The target is a DUF4142 domain-containing protein from Hymenobacteraceae.

Target sequence: MKKNMLRTARAGKALLLACLVWAVTSCATTDMGGSTGGSGTGTGATSTAQADQAFIETAAGGQQLRLRLSEVAVQKTANLEAREFAKAVVTNHTKSVAELKGIAQQLRVTYPMALPSGRQAVYDRVTQLTGSDFDRAFAREMELAYQQDIALYQNSATAAGNLALRGFIIKTTPVLQGQLRLATQLKNILP

Starting binder sequence: RLRRMLRFMRQQYREFMRNIRRMRRFGREMGGDDDSFEDDIEQNRQMFMLFMRFMLRRIRRRLR

Predicted starting complex, target first:
Amino acid sequence: MKKNMLRTARAGKALLLACLVWAVTSCATTDMGGSTGGSGTGTGATSTAQADQAFIETAAGGQQLRLRLSEVAVQKTANLEAREFAKAVVTNHTKSVAELKGIAQQLRVTYPMALPSGRQAVYDRVTQLTGSDFDRAFAREMELAYQQDIALYQNSATAAGNLALRGFIIKTTPVLQGQLRLATQLKNILP
Amino acid sequence: RLRRMLRFMRQQYREFMRNIRRMRRFGREMGGDDDSFEDDIEQNRQMFMLFMRFMLRRIRRRLR
């Protein structure tokens, strides 16, 4: 009991200290996540610009769905945990959308602002709900959206040709995984 | 039940720490802007802390 409470209470400080210690040993893991050798060995690698464009187009739809659902939830929900989650998503996605747009601009690729029809249908279906029905649908659809995008990011990490885009995928994937865990816990908390 | 929840929280902490280490390794390889990666690490930490607050509220509700 004492050790578990101390570990939980000190999580913030332990995170900072552990990050510093482990920074020195990082090279081997980057080789697993990186694909520098892969980009030089396959004939499919000559189409890395097409893979980067396809990633940006698909990822934009996911970013926009989660952002717009969360913006609605901030205004609409009376549930404390749902509002906390939605506010965190808005803050994160405002930054990550700007980052991906910047990468798209560097690559001369359009970042599509319009939701694809399937994602638009999810948005319309969730946002016409009210009260606890909205809260449950919001949490469920956010969980599903994160699962889809985490799979996209994981499948794209080795195929991305542009270094900035690969960096974006690697640094954003853990944030998406954390947000997925929050969406799952929100779903479990809601009545 | 409480033991399973605490074990789950410890597992999530370990996974969070592995992710931070991966982010820092890649940031160094990019020759990176330290301010940019520190902001991303801070957002990751904030998400983890929010997760811990949700779990603590669940534990408190079960203890009452």

All structures and effects described here are computed predictions, and none comes from a binding measurement.

## Trial 1

Arg10Asn + Met52Thr + Arg57Asn is predicted to diminish binding relative to the starting binder, our first baseline. On the binder's second helix, Arg57 forms salt bridges with target Glu81 and Glu84, whereas Asn57 manages only a hydrogen bond to Glu81. Binder positions 10 and 52 have little contact either way, so the lost charge pairing is the likeliest cause.

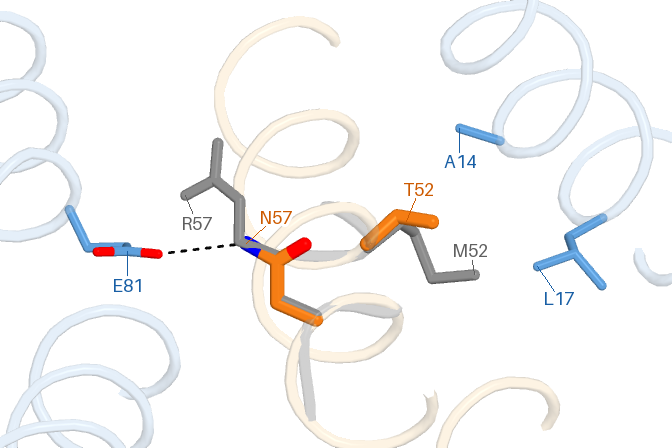
Arg57Asn and Met52Thr, with old side chains overlaid in gray, new ones in orange, and target Ala14, Leu17 and Glu81 in blue. Each close-up shows one of several predicted models, with close polar atoms joined by dashes; the description keeps to bonds found in a majority of the models.

## Trial 2

With Asn19Arg + Arg28Tyr, the binder is predicted to bind more weakly. Position 19, on its first helix, still rests against target Pro174, but arginine brings a positive charge near target Arg181. The binder moves, and its Gln12 loses a hydrogen bond to Arg181. Repulsion is a plausible explanation, since position 28 makes no lasting contact.

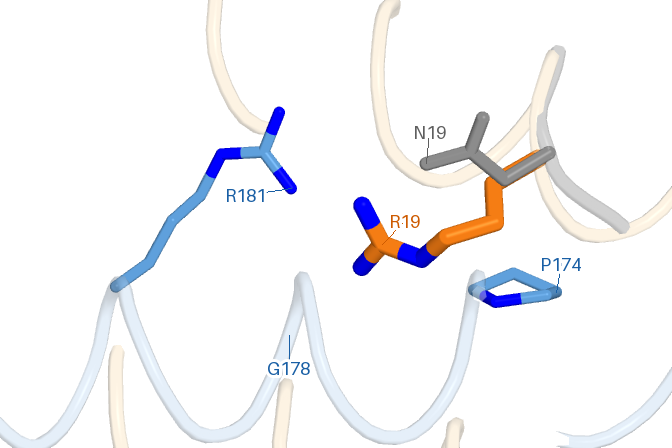
Asn19Arg near target Pro174, Gly178 and Arg181.

## Trial 3

Arg25Gln + Asn44Gln + Phe54Val is predicted to be neutral, and the baseline stands. Binder Val54 keeps phenylalanine's contacts with target Glu81 and Ile189 and trades Leu182 for Gln185. Binder Gln44 settles against target Val175, while position 25 gives up only a glancing contact. An aromatic ring appears dispensable at position 54.

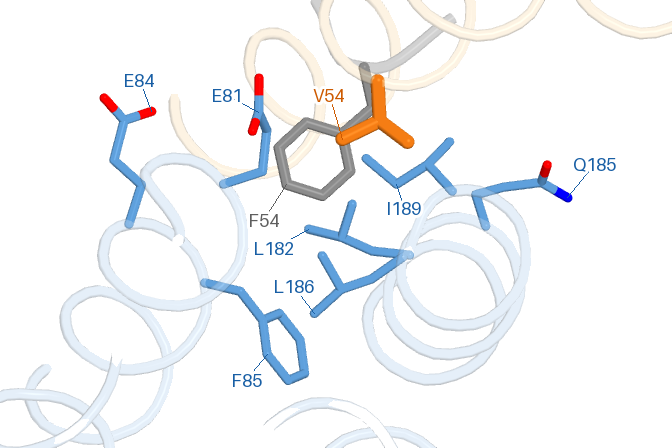
Phe54Val among target Glu81, Leu182, Gln185 and Ile189.

## Trial 4

Leu6Lys + Gln12Lys makes the binder less likely to bind, by the model. Binder Gln12 lies against target Arg181 and hydrogen-bonds to it, but Lys12 does neither. An amide can accept a hydrogen bond from arginine, while lysine offers only a like charge. Position 6 stays off the interface, which points to position 12 as the cause.

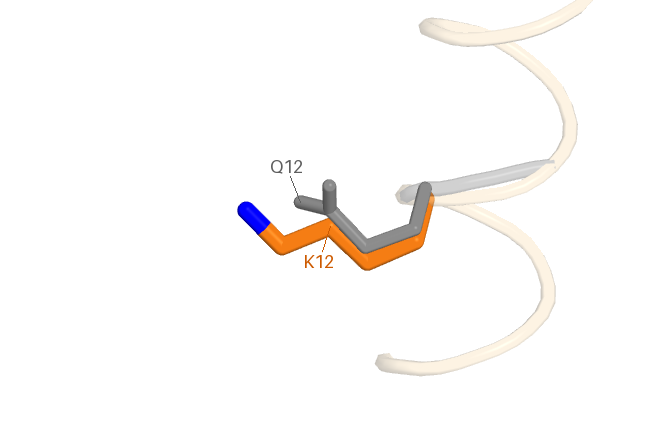
Gln12Lys, with no target residue near enough to be drawn.

## Trial 5

Glu15Phe + Asp40Phe is predicted to be deleterious. Binder Glu15 pairs with target Arg181, and binder Asp40 with target Lys95 and Lys171. The rings replace these salt bridges with packing, Phe15 against target Gln177 and Arg181 and Phe40 against target Thr172 and Val175. Bulky nonpolar groups may fit poorly among these charges.

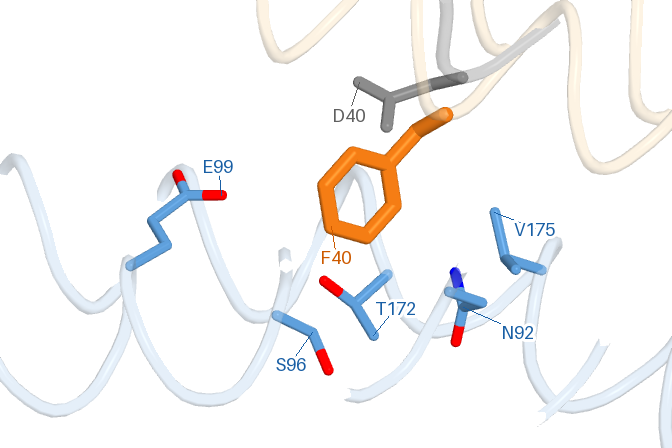
Asp40Phe near target Glu99, Thr172 and Val175.

## Trial 6

Phe26Asp + Asp40Ala + Phe54Met is predicted to boost binding and becomes the baseline. Binder Asp26 keeps contact with target Ile170 but not Gly167. Binder Ala40 still touches target Lys171, giving up two salt bridges but also an unfavorable approach to target Glu99. Flexible Met54 lies against target Glu81, Leu182 and Gln185.

As the binder resettles, its Ser36 hydrogen-bonds to target Lys171, its Phe37 reaches target Ile170, and its Arg57 meets target Leu80, although its Arg58 loses a hydrogen bond to target Gln185. The gain may lie in this new fit, and no single substitution can be credited.

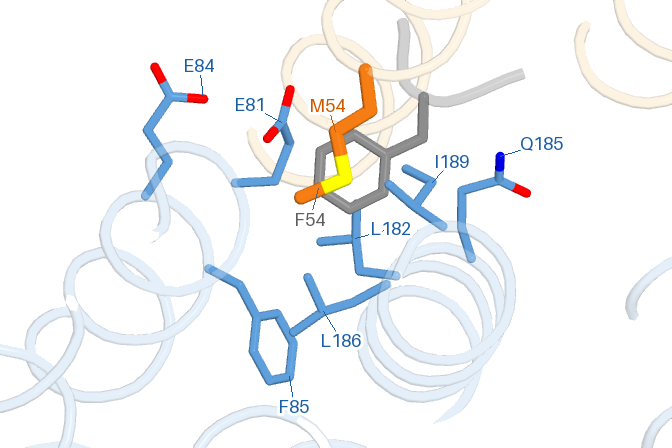
Phe54Met among target Glu81, Leu182, Gln185 and Ile189.

## Trial 7

Tyr13Trp + Arg61Tyr leaves predicted binding about the same and is not kept. Neither aromatic residue at binder position 13 holds onto the target. Tyr61 loses the salt bridge from binder Arg61 to target Glu81, while binder Phe48 gains contact with target Arg181. This bridge near the binder's end may be expendable, or the new packing may offset it.

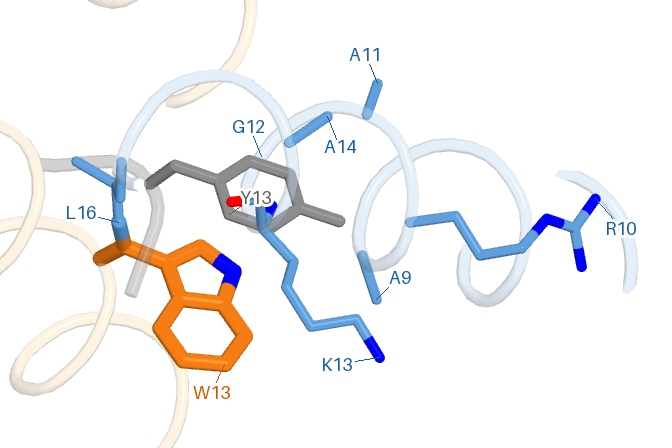
Tyr13Trp beside target residues Ala9 to Ala14 and Leu16.

## Trial 8

After Glu15Lys + Arg22Lys, the binder is predicted to bind more tightly, and both substitutions enter the baseline. Binder Glu15 has by now lost its salt bridge, and Lys15 merely grazes target Arg181. Lys22 drops arginine's faint contacts with target Pro174 and Gln177. The binder repositions, but these contacts do not explain the gain.

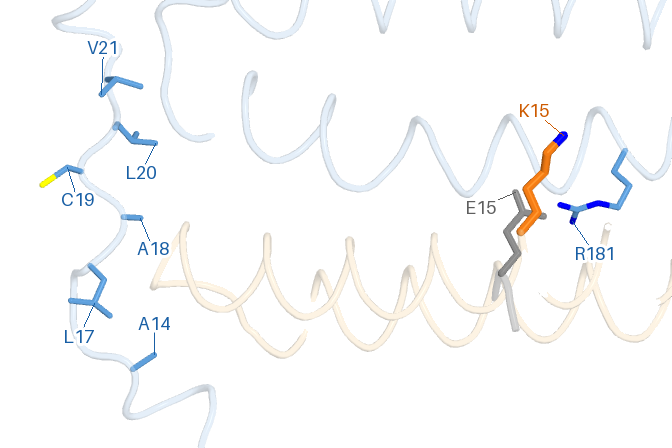
Glu15Lys near target Arg181, Ala14 and Leu17 to Val21.

## Trial 9

Phe8Ala + Ala40Gln is predicted to diminish binding sharply. Binder Ala8 loses a slight contact with target Gln185, and Gln40 touches target Val175 as well as Lys171. Elsewhere, binder Asp39 loses a salt bridge to target Lys95, and binder Phe51 leaves target Arg181. Position 40 may have little room, or Phe8 may support the binder's own fold.

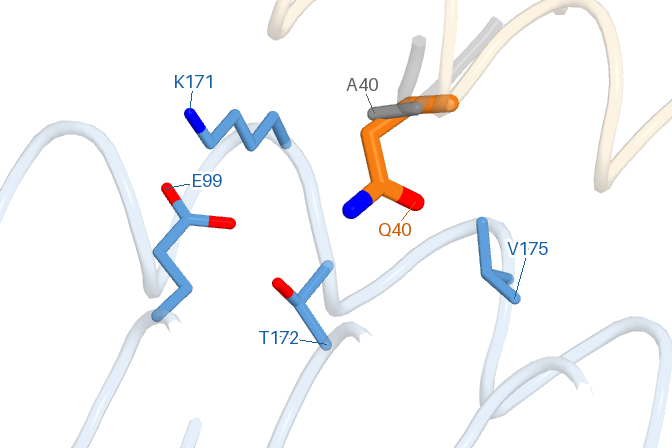
Ala40Gln among target Glu99, Lys171, Thr172 and Val175.

## Trial 10

For Phe8Asn + Met23Phe + Ser36Glu, the model makes binding far less likely. Binder Met23 rests on target Pro174, a contact the rigid Phe23 does not keep. Binder Glu36 turns serine's hydrogen bond to target Lys171 into a salt bridge, but approaches target Glu99, another acid. Asn8 makes no lasting contact. The binder also loses its Gln12 hydrogen bond and two contacts with target Ile170, which together probably outweigh the new bridge.

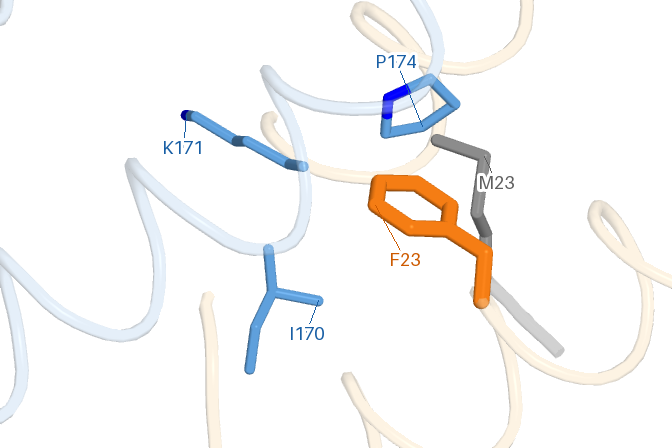
Met23Phe near target Ile170, Lys171 and Pro174.

## Trial 11

Asn19Ser + Arg28Ile + Asn44Phe is predicted to bind much worse. Binder Asn44 hydrogen-bonds to the backbone of target Pro174, whereas Phe44 can only lie against Pro174 and Val175. Ile28 gains target Leu163, and Ser19 swaps a faint contact with target Gln177 for one with Ile170. Binder Gln12, Met23 and Asp26 all lose their holds, suggesting that the added hydrophobic contacts come at the cost of a displaced first helix.

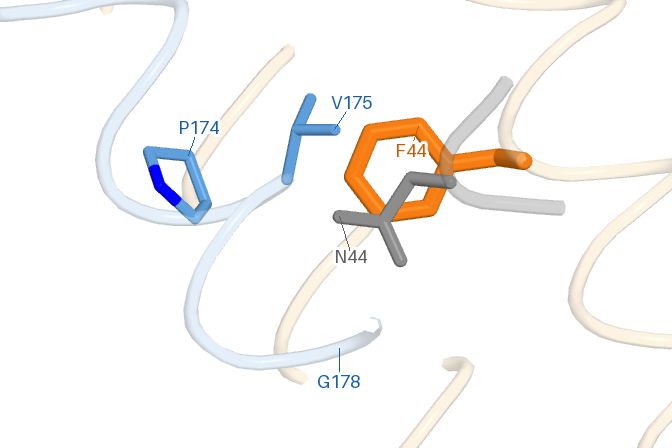
Asn44Phe beside target Pro174, Val175 and Gly178.

## Trial 12

Asn19His + Met23Asp + Phe37Tyr is predicted to be strongly deleterious. Binder His19 hydrogen-bonds to target Arg181, but binder Gln12 stops doing so. Asp23 keeps methionine's contact with target Pro174, placing a charge against a nonpolar ring. Binder Phe37 lies against target Ile170 and Lys171, while Tyr37 only brushes Lys171. Added polarity probably suits this patch poorly.

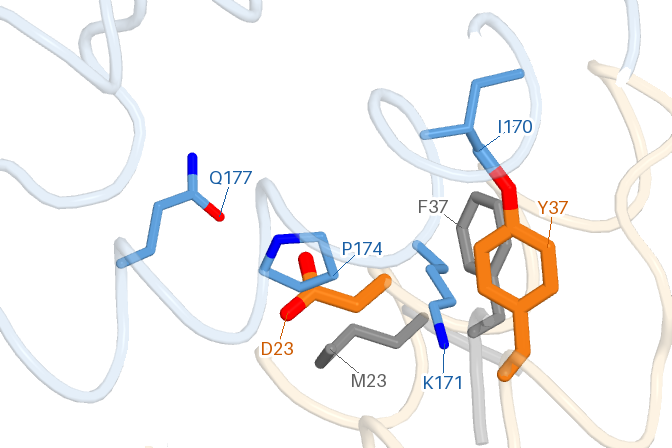
Met23Asp and Phe37Tyr near target Ile170, Lys171, Pro174 and Gln177.

## Trial 13

Phe16Met + Asp26Ser is predicted to bind more weakly. Binder Met16 loses phenylalanine's light touch on target Arg181, and the shorter Ser26 scarcely reaches target Ile170. The salt bridge from binder Asp39 to target Lys95 also disappears. These small losses may add up, despite new packing by binder Phe37 and Gln43.

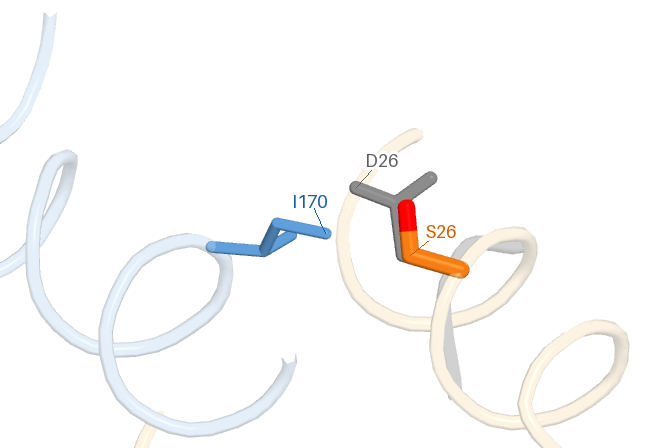
Asp26Ser beside target Ile170.

## Trial 14

Lys15Glu + Asp34Glu is predicted to be neutral, so the baseline is unchanged. Either charge at binder position 15 only skims target Arg181, and position 34, in the binder's loop, stays clear of the target. Restoring Glu15 without evident cost argues against crediting Lys15 alone for trial 8. The bridge from binder Asp39 to target Lys95 is lost here too, so it seems inessential.

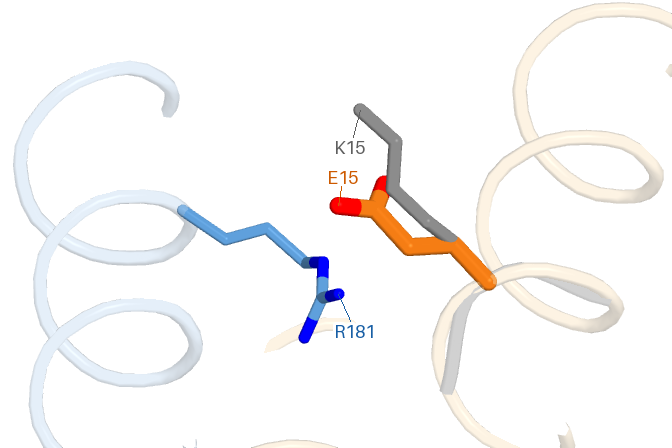
Lys15Glu near target Arg181.

## Trial 15

Asn19Gln + Met47Leu is predicted to be beneficial and is carried forward. Binder Asn19 only grazes target Gln177, while glutamine, one carbon longer, hydrogen-bonds to it and rests on target Pro174. Binder Leu47 keeps methionine's contacts with target Gln179 and Leu182 but not Ala88, and binder Asn44 loses its hydrogen bond to the target backbone. The extra reach of Gln19 is a plausible source of the gain, though leucine also favors helix formation.

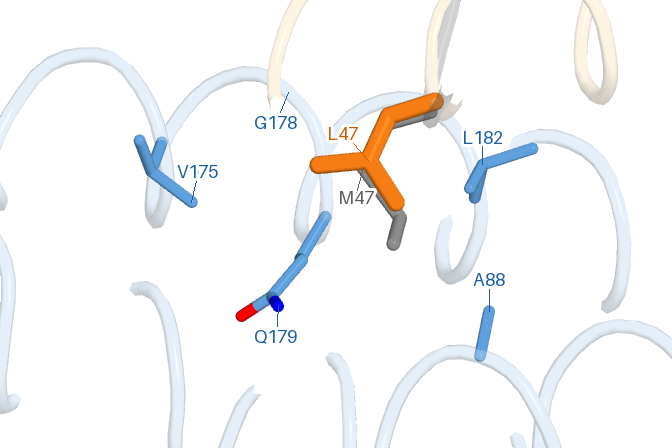
Met47Leu among target Ala88, Val175, Gly178, Gln179 and Leu182.

## Trial 16

With Met30Leu + Asn44Pro, the binder is predicted to bind far worse. Binder Met30 lies against target Leu163, which the branched Leu30 only brushes. Pro44 touches target Pro174 and Val175, but proline lacks a backbone amide hydrogen and tends to kink a helix. Such distortion could explain why binder Ser36 leaves target Lys171 and binder Phe37 leaves target Ile170.

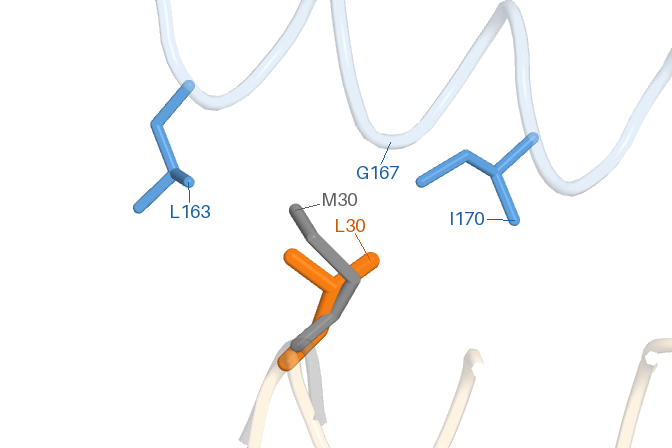
Met30Leu near target Leu163, Gly167 and Ile170.

## Trial 17

Gly27Asn + Asn44Pro + Phe51Leu is predicted to diminish binding greatly. Binder Leu51 keeps target Leu182 and Gln185 but loses the ring's contact with Arg181, and Asn27 adds only a faint touch on target Ile170. Pro44, now against target Val175 and Gly178, again interrupts the second helix. Binder Gln19, Asp26 and Met30 lose their former partners. Proline is the shared suspect in this trial and the previous one, although it is never tested alone.

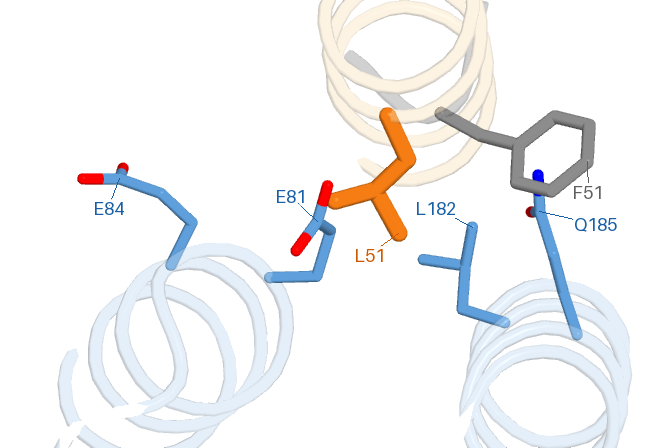
Phe51Leu near target Glu81, Glu84, Leu182 and Gln185.

## What the target wants

The best design comes from trial 15 and carries Glu15Lys + Asn19Gln + Arg22Lys + Phe26Asp + Asp40Ala + Met47Leu + Phe54Met. It is predicted to bind far better than the starting binder, with a confidently modelled interface.

Final binder sequence: RLRRMLRFMRQQYRKFMRQIRKMRRDGREMGGDDDSFEDAIEQNRQLFMLFMRMMLRRIRRRLR

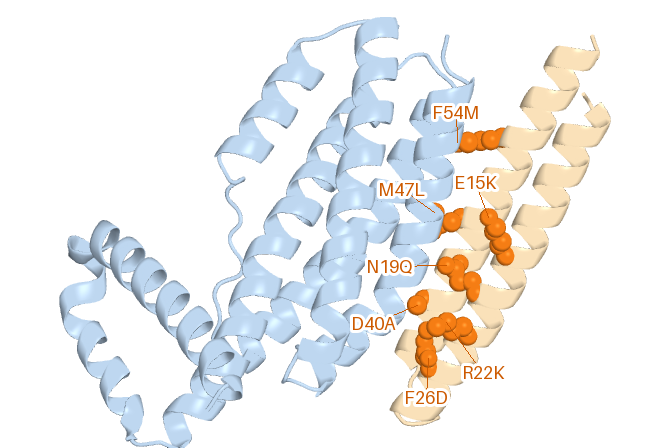
The final complex, with the target in pale blue, the binder in pale orange, and side chains that differ from the start as orange spheres.

Because every trial combines substitutions, preferences at single positions are inferences. The predictions favor a nonpolar core of binder Leu47, Leu50, Phe51 and Met54 around target Leu182, with binder Met55 against target Gln185. Beside it, binder Arg57 supplies a positive charge for target Glu81 and Glu84. Binder Arg61 also pairs with Glu81 but seems less important.

On the binder's first helix, they favor neutral amides, Gln12 for target Arg181 and Gln19 for target Gln177, followed by flexible, nonpolar Met23 and Met30 against target Pro174 and Leu163. Around target Ile170 and Lys171, they favor binder Asp26, a hydrogen-bonding Ser36, an aromatic Phe37 and a small Ala40.

The predictions argue against positive charge at binder positions 12 and 19, bulk at 40, proline or phenylalanine at 44, and replacing Phe8 with a small residue. A new contact seems of little value when it costs the binder its hold on target Arg181 and Ile170.